Researcher: The starting design is a 78-residue minibinder against a phosphoesterase from Acholeplasmataceae.

Target: MKILITGDIHGKLDLLEQVIEKHPDIDYHLNTGDLSISIKDISQNDIIAVKGNADIYVTLPESRILNIDNEVIYLTHGHIENVKYGLNKLREKAKLQKATICIFGHTHKPLIELYDDILYLNPGSLKEAQHLIHIL

Binder: MKRILKLVRGVLLGMKEILIEMQQDLKDMKKELEENPGDEDLREYVEEYEYAVKDYIQMVKNLKRIVEILEELERRAQ

In silico complex, binder last:
Amino acid sequence: MKILITGDIHGKLDLLEQVIEKHPDIDYHLNTGDLSISIKDISQNDIIAVKGNADIYVTLPESRILNIDNEVIYLTHGHIENVKYGLNKLREKAKLQKATICIFGHTHKPLIELYDDILYLNPGSLKEAQHLIHIL
Amino acid sequence: MKRILKLVRGVLLGMKEILIEMQQDLKDMKKELEENPGDEDLREYVEEYEYAVKDYIQMVKNLKRIVEILEELERRAQ
């Protein structure tokens, strides 16, 4: 099971397609939002995304709960949880959702943190060539 | 403890895969810059990419340390 994690693309579709092309063996592509690309491009690339603060006019959920390979993944952009000011609200929400993995963005800073038995992942910003792969 | 170790090992494996690819990309784009030394957009991109590679190296080192700690804790619990 291989998961590609991207976020904060800010309209860089060409970079996104290059990263996708480098990983043809992924099972899921999760995205933390701030895509600024069309719904058509999101669908055509099989991206499971959430709505970021810059995605005003797209039909995307604010968060997702995903069940993948016995893990409960809480996927959110992080702006609602105010992650630029600390992770306390994010950690509270992840715990309430009984998440085992929490994936967020917004800060444009890659993060991999184990806190209270929940794995927190931030892929950073794809426009700065930042992304994650998680092999389950 | 085994589930947590499995999850962290999974991220480490994924990050190692990305780092290998990024290091090869950096090598290739530095060669392209040597062939096109006046391309200021490429030069800026190479500089940003070098910074990203350094961050990934540090993240891999940190993850290896965490895995080592978790493996030791698991051994002591057995």
């Amino acid at each position: 099971m291989k998961i590609l994690i991207t976020g904060d693309i800010h309209g860089k579709l060409d970079l996104l397609e290059q990263v996708i092309e480098k990983h043809p063996d992924i099972d899921y592509h999760l995205n933390t939002g701030d895509l600024s690309i069309s719904i058509k491009d999101i669908s055509q690339n099989d991206i499971i995304a959430v709505k970021g603060n810059a995605d005003i006019y797209v039909t995307l959920p604010e968060s997702r709960i995903l069940n993948i390979d016995n893990e409960v993944i809480y996927l959110t952009h992080g702006h609602i949880e105010n992650v630029k000011y600390g992770l306390n609200k994010l950690r509270e929400k992840a715990k309430l959702q009984k998440a085992t993995i929490c994936i967020f963005g917004h800060t444009h800073k890659p993060l991999i943190e184990l806190y209270d038995d929940i794995l927190y992942l931030n892929p950073g910003s794809l426009k700065e060539a930042q992304h994650l792969i998680h092999i389950l | 403890m085994k589930r947590i170790l499995k999850l962290v090992r999974g991220v480490l494996l994924g990050m190692k895969e990305i780092l290998i690819e990024m290091q090869q990309d950096l090598k290739d784009m530095k060669k392209e810059l040597e062939e096109n030394p006046g391309d200021e957009d490429l030069r800026e991109y190479v500089e940003e990419y070098e910074y990203a590679v350094k961050d990934y190296i540090q993240m891999v080192k940190n993850l290896k340390r965490i895995v080592e700690i978790l493996e030791e804790l698991e051994r002591r619990a057995q």

How does it sit?

Modeller: Every structure and outcome here is computed, not measured. Helix 1 lays L7, V11, M15 and I18 along target residues H131 to H134 and their neighbours, while G10 makes a backbone hydrogen bond with the target's I135. On helix 2, Y56, M59 and L63 meet the target's Q130, P110 and I112.

Researcher: What does E17V+Y56I do? E17 forms a salt bridge with the target's K2, and Y56 touches its Q130 and bonds to its H131 backbone.

Modeller: This variant scores about level with the start, which stays. Neither new residue holds a steady contact, so the old contacts seem dispensable here.

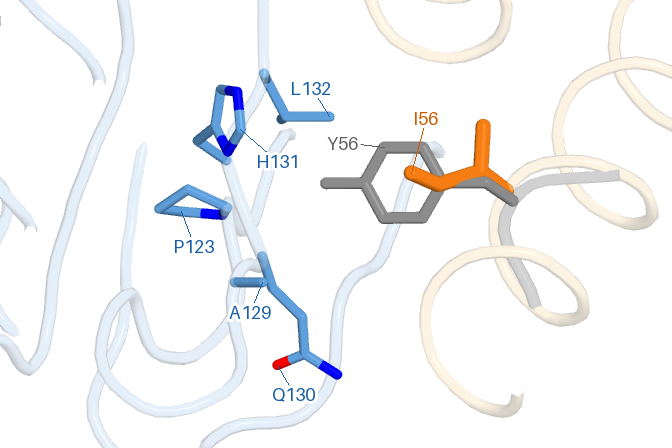
Y56I near target Q130 and H131, with the old side chain gray, the new one orange and target residues blue. These views use one predicted model apiece and draw its polar contacts as dashes; the description keeps to bonds found in a majority of the models.

Researcher: And L7I+K16E? L7 rests against the target's E71, I101 and H134, with a backbone hydrogen bond to H134. K16 has no steady partner.

Modeller: It scores below the start. I7 keeps only the target's E71. Isoleucine branches close to the backbone and may fit poorly, though K16E could contribute.

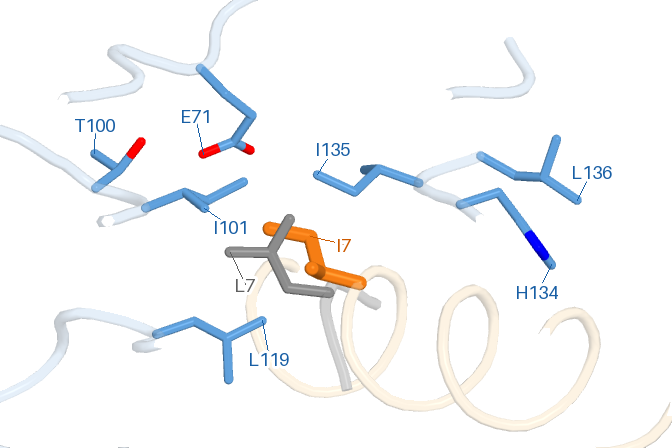
L7I beside target E71, I101 and H134.

Researcher: What about I18M+A52D+R75K? I18 lies against target H131, L132 and I133, A52 grazes E128, and R75 makes no lasting contact.

Modeller: Predicted binding hardly changes, so the start stays. M18 moves to target Q130 and D52 meets E128, perhaps offsetting the lost contacts, including binder G10's backbone bond.

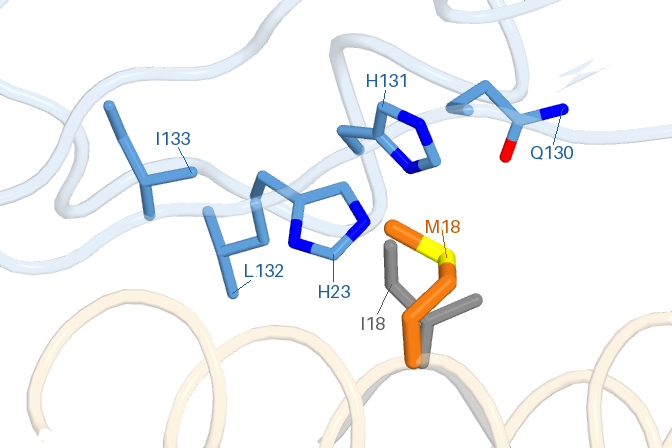
I18M near target Q130, H131, L132 and I133.

Researcher: In V11H+D25Y+Y45V, V11 sits among target I112, L121 and H134, D25 pairs with K22, and Y45 brushes L15 and A129. What happens?

Modeller: It scores far below the start, with no reliable placement on the target. A bulky, polar histidine may not fit V11's largely hydrophobic site, but the three edits cannot be separated.

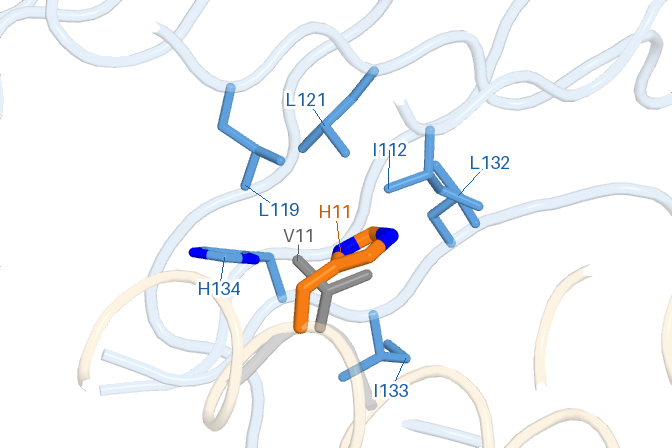
V11H among target I112, L121 and H134.

Researcher: And V8M+V11S+Y49F? V8 has no steady contact, V11 fills that same site, and Y49 touches target A129.

Modeller: It roughly ties with the start and is not kept. S11 hydrogen-bonds to target H134, M8 reaches L119, and F49 retains A129. A small polar residue seems tolerable at position 11, at least in this company.

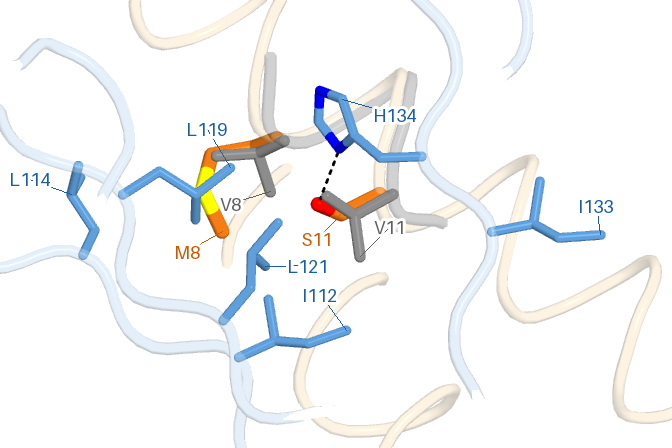
V11S and V8M near target I112, L119 and H134.

Researcher: What about I18L+M59A? I18 covers target H131 to I133, and M59 touches P110.

Modeller: This is expected to be a stronger binder and becomes the best design so far. L18 keeps the same partners, while A59 has none. Binder Y56 now reaches target P110, and Y45 reaches target L15. Trimming the methionine may let helix 2 settle, though either edit could be responsible.

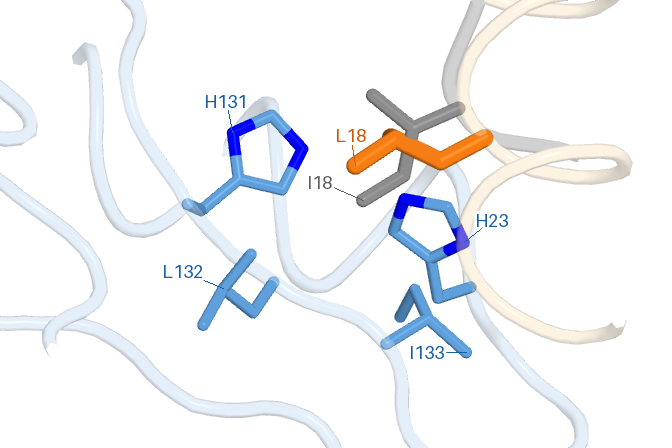
I18L against target H131, L132 and I133.

Researcher: From there, L7V+G14D+E17Q? L7 contacts target E71, I101 and H134, G14 skims I133 and I135, and E17 meets K2 and I135.

Modeller: It scores below the best design so far. The binder shifts: V7 meets target L119, D14 meets I133, and Q17 loses contact. G10's backbone bond disappears, possibly because a side chain at position 14 pushes the helix off the strand.

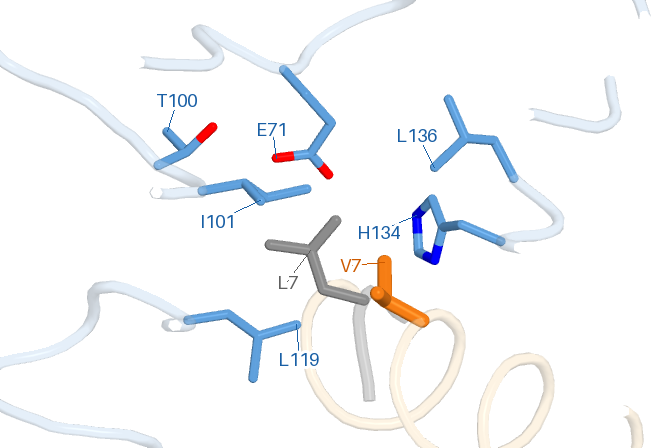
L7V near target E71, I101 and L119.

Researcher: How about L18I+D25E? L18 lies on target H131 to I133, and D25 forms a salt bridge with K22.

Modeller: A weaker binder is predicted. E25 keeps the bridge, but I18 touches only target L132, and binder G10's backbone bond slips from target I135 to H134. The longer acid may help displace the helix.

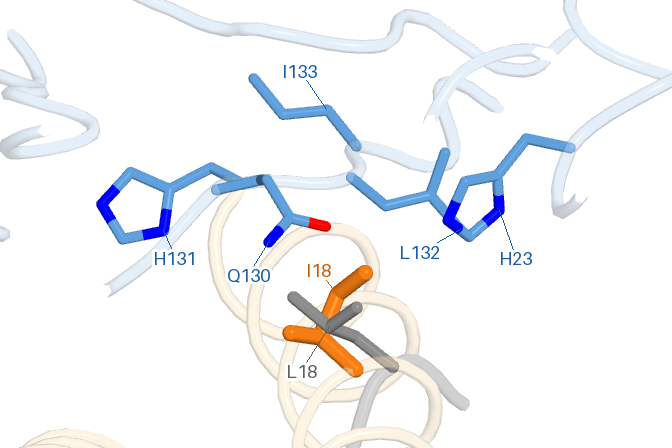
L18I beside target H131, L132 and I133.

Researcher: And R3T+L13V+L18Y? R3 pairs with target E71 and contacts T100 and D117, L13 touches I135, and L18 covers H131 to I133.

Modeller: That scores far below the best design so far. Y18 hydrogen-bonds to target H131, but T3 and V13 lose their partners, and the backbone bonds from binder L7 and G10 vanish. The shorter side chains plausibly loosen helix 1.

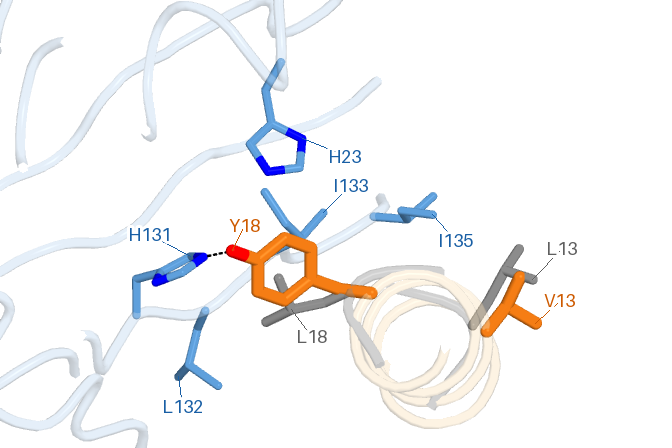
L18Y and L13V near target H23, H131 and I135.

Researcher: What of L13K+M15A+E48D? L13 touches target I135, M15 touches L132, and E48 lies against the similarly charged E128.

Modeller: It is expected to bind more weakly. K13 still reaches target I135, but A15 only grazes I133, and D48 only grazes K127 and E128. Losing methionine's hydrophobic contact is one possible cause.

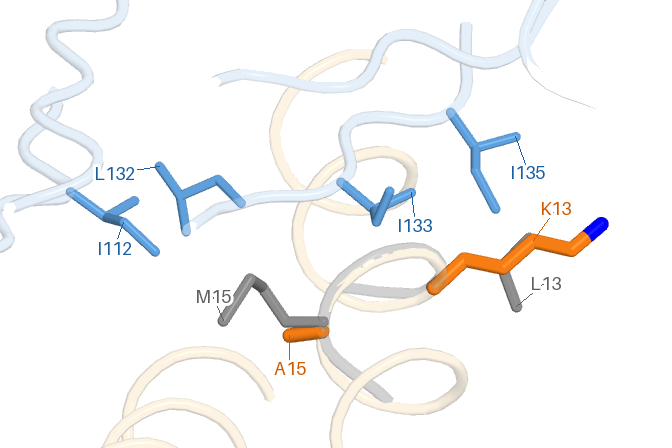
M15A and L13K near target L132, I133 and I135.

Researcher: And R3N+L7H+E21Q? R3 and L7 both meet target E71, and E21 hydrogen-bonds to H23.

Modeller: This variant scores far lower, and its position on the target is too uncertain to read contacts from. Removing a salt bridge while making position 7 polar could undo that end of helix 1.

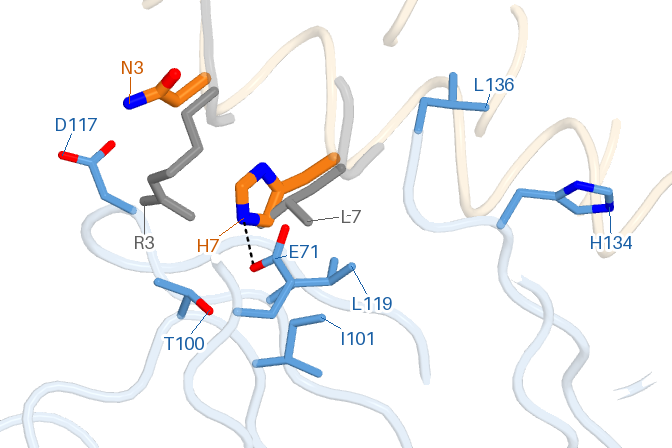
L7H and R3N near target E71, I101 and D117.

Researcher: What does E48D+Y56F do? E48 lies against target E128, while Y56 touches P110 and bonds to the H131 backbone.

Modeller: It scores below the best design so far. D48 loses contact, and F56, lacking the hydroxyl, only brushes target H131. Helix 2 seems to give up contacts without gaining replacements.

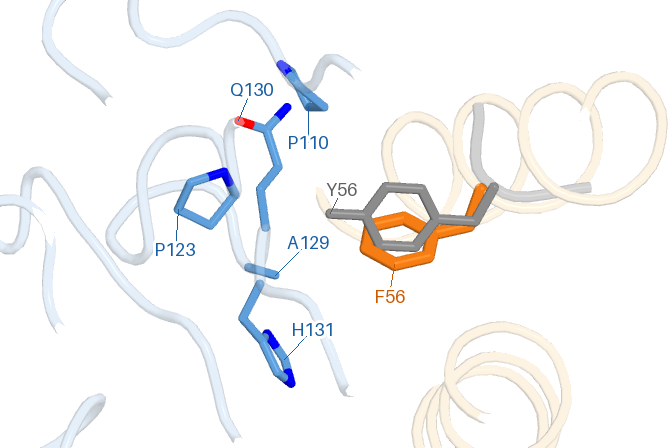
Y56F near target P110, Q130 and H131.

Researcher: How about G14Y+E21Q+M22Y? G14 skims target I133 and I135, E21 bonds to H23, and M22 grazes A129 and H131.

Modeller: A much weaker binder is expected. Y14 hydrogen-bonds to target H23 and Y22 to H131, yet binder L7 and G10 lose their backbone bonds. The large rings may prop the helix away from the strand.

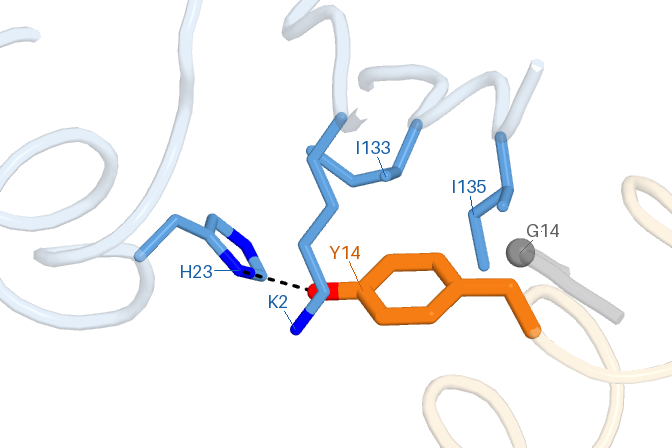
G14Y beside target H23, I133 and I135.

Researcher: And E48D+Y56F+L63A? E48 meets target E128, Y56 meets P110 and H131, and L63 rests on I112.

Modeller: It scores above the best design so far and replaces it. The binder shifts, with A63 still on target I112, F56 on P110 and Q130, and D48 near E128. G10's backbone bond is lost. The other two edits scored lower without L63A, so it makes the difference in this background, probably by letting helix 2 sit closer.

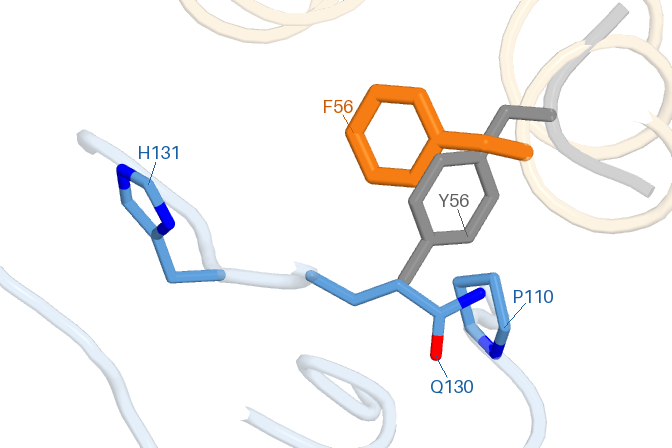
Y56F near target P110, Q130 and H131, with the old binder laid onto the new pose.

Researcher: From that design, L7R+V11N+I66F? L7 contacts target E71, I101 and H134, V11 contacts I112, L121 and H134, and I66 spans I112 to L114.

Modeller: It scores far lower, and no dependable pose emerges. Polar replacements at two hydrophobic positions are a likely cause, although the larger F66 may also interfere.

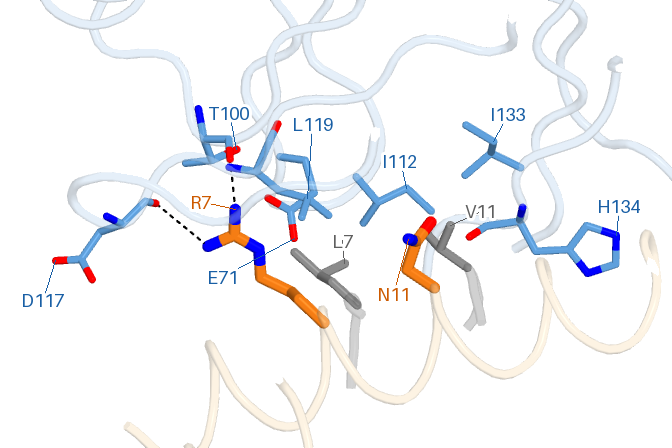
L7R and V11N near target E71, I112 and H134.

Researcher: What about L18Y+F56W? L18 now touches target Q130 and H131, and F56 touches P110 and Q130.

Modeller: The prediction is essentially unchanged, and the edits are not kept. Y18 bonds to the target's A129 backbone, and W56 adds H131 and L132. This area seems to have room for rings, though binder Y45 loses a bond to target K127.

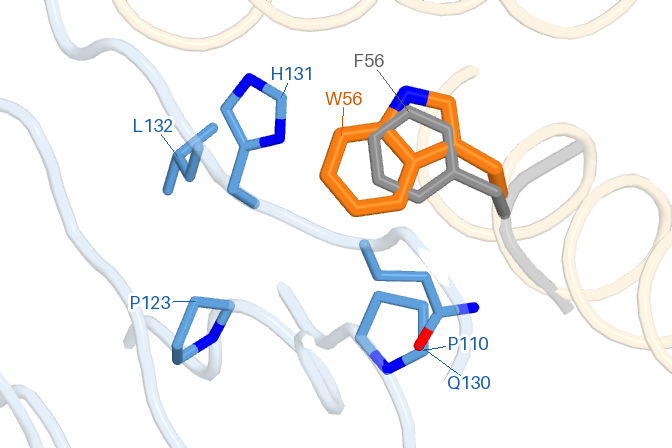
F56W against target P110, Q130, H131 and L132.

Researcher: And I4L+L18I+N62K? I4 sits on target L114 and D117, L18 on Q130 and H131, and N62 just reaches I112.

Modeller: Stronger binding is expected, making this the best design so far. L4 keeps its partners, I18 covers target H131 to I133, and K62 lies against I112. Binder G10's backbone bond and D25's salt bridge return. L18I scored lower alongside D25E, so its value may depend on context, or the other edits may supply the gain.

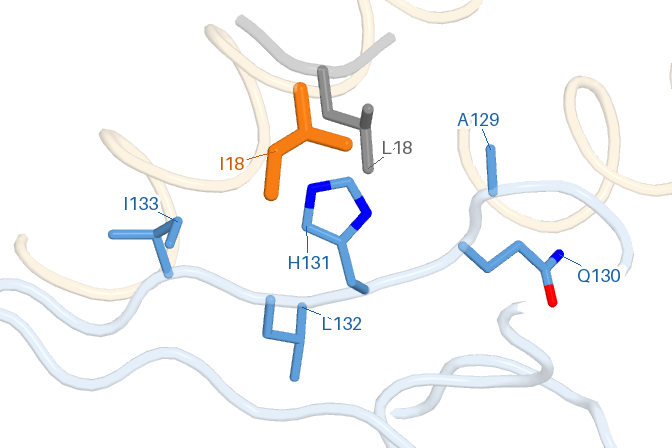
L18I near target Q130, H131, L132 and I133.

Researcher: How does M22Y+Y45L+A63L fare? M22 touches target A129 and Q130, Y45 bonds to the K127 backbone, and A63 touches I112.

Modeller: It scores far below the best design so far. Y22 gains hydrogen bonds to target A129 and H131, but L45 loses contact. L63 still meets target I112, and its restored bulk may push helix 2 outward.

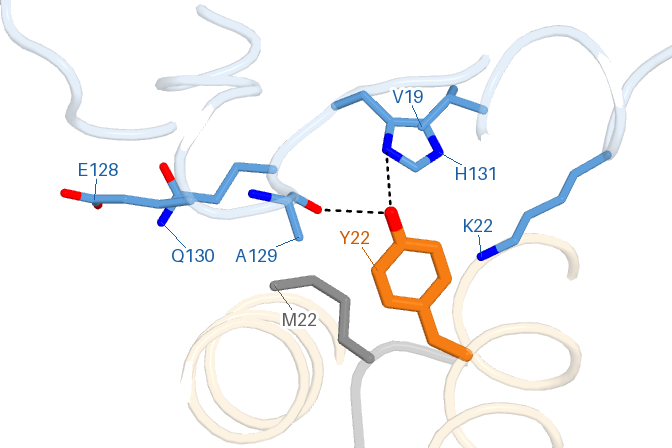
M22Y near target A129, Q130 and H131.

Researcher: And L7R+D48Y+L70V? L7 contacts target E71 and H134, D48 sits near E128, and L70 touches L114.

Modeller: This is predicted to be a much weaker binder. R7 forms a salt bridge with target E71 as binder R3 loses its own. Y48 bonds to target E128, and V70 scarcely reaches L114. These contacts do not readily explain so large a drop, though burying arginine may be costly.

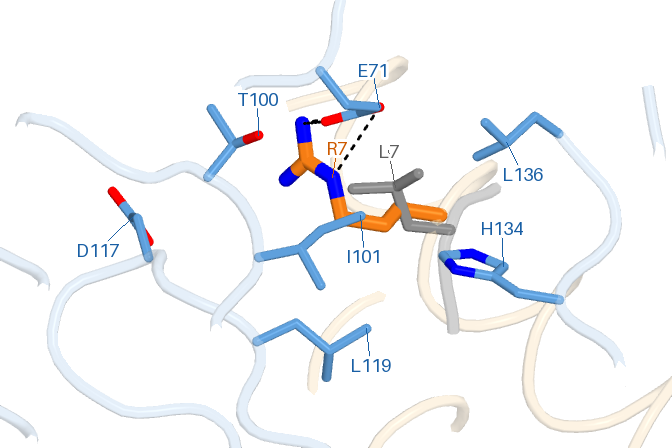
L7R among target E71, I101, L119 and H134.

Researcher: Which design is best overall?

Modeller: The one carrying I4L+E48D+Y56F+M59A+N62K+L63A, with position 18 back at isoleucine. It scores far above the start, and its interface is confidently predicted.

Sequence: MKRLLKLVRGVLLGMKEILIEMQQDLKDMKKELEENPGDEDLREYVEDYEYAVKDFIQAVKKAKRIVEILEELERRAQ

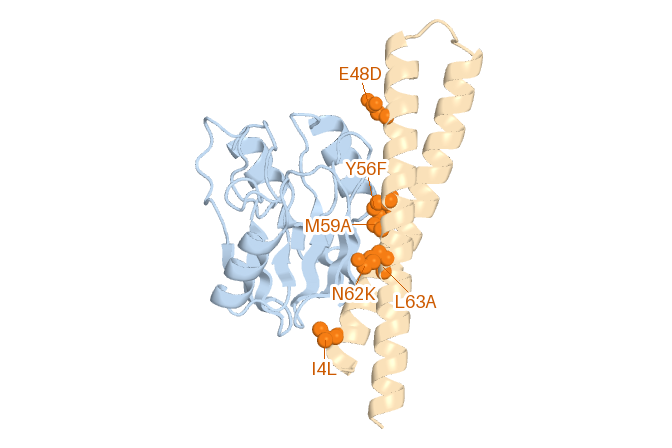
The final complex, with the target pale blue, the binder pale orange and side chains that differ from the start as orange spheres.

Researcher: What does this target want from a binder?

Modeller: The predictions favor helix 1 lying close along the target's L132 to I135 strand, with leucine at binder position 7, a small residue such as valine at 11, and glycines at 10 and 14. Binder L13, M15 and isoleucine or leucine at 18 add hydrophobic contact, flanked by salt bridges from R3 to target E71 and D25 to target K22.

On helix 2, they favor alanines at 59 and 63 facing target P110 and I112, an aromatic residue at 56, and Y45 reaching the target's K127 backbone. Most of these preferences are inferred from combined edits. The changes to avoid are polar or beta-branched residues at 7, larger polar ones at 11, added bulk at 14 or 63, and tyrosine at 22, even where they offer new hydrogen bonds.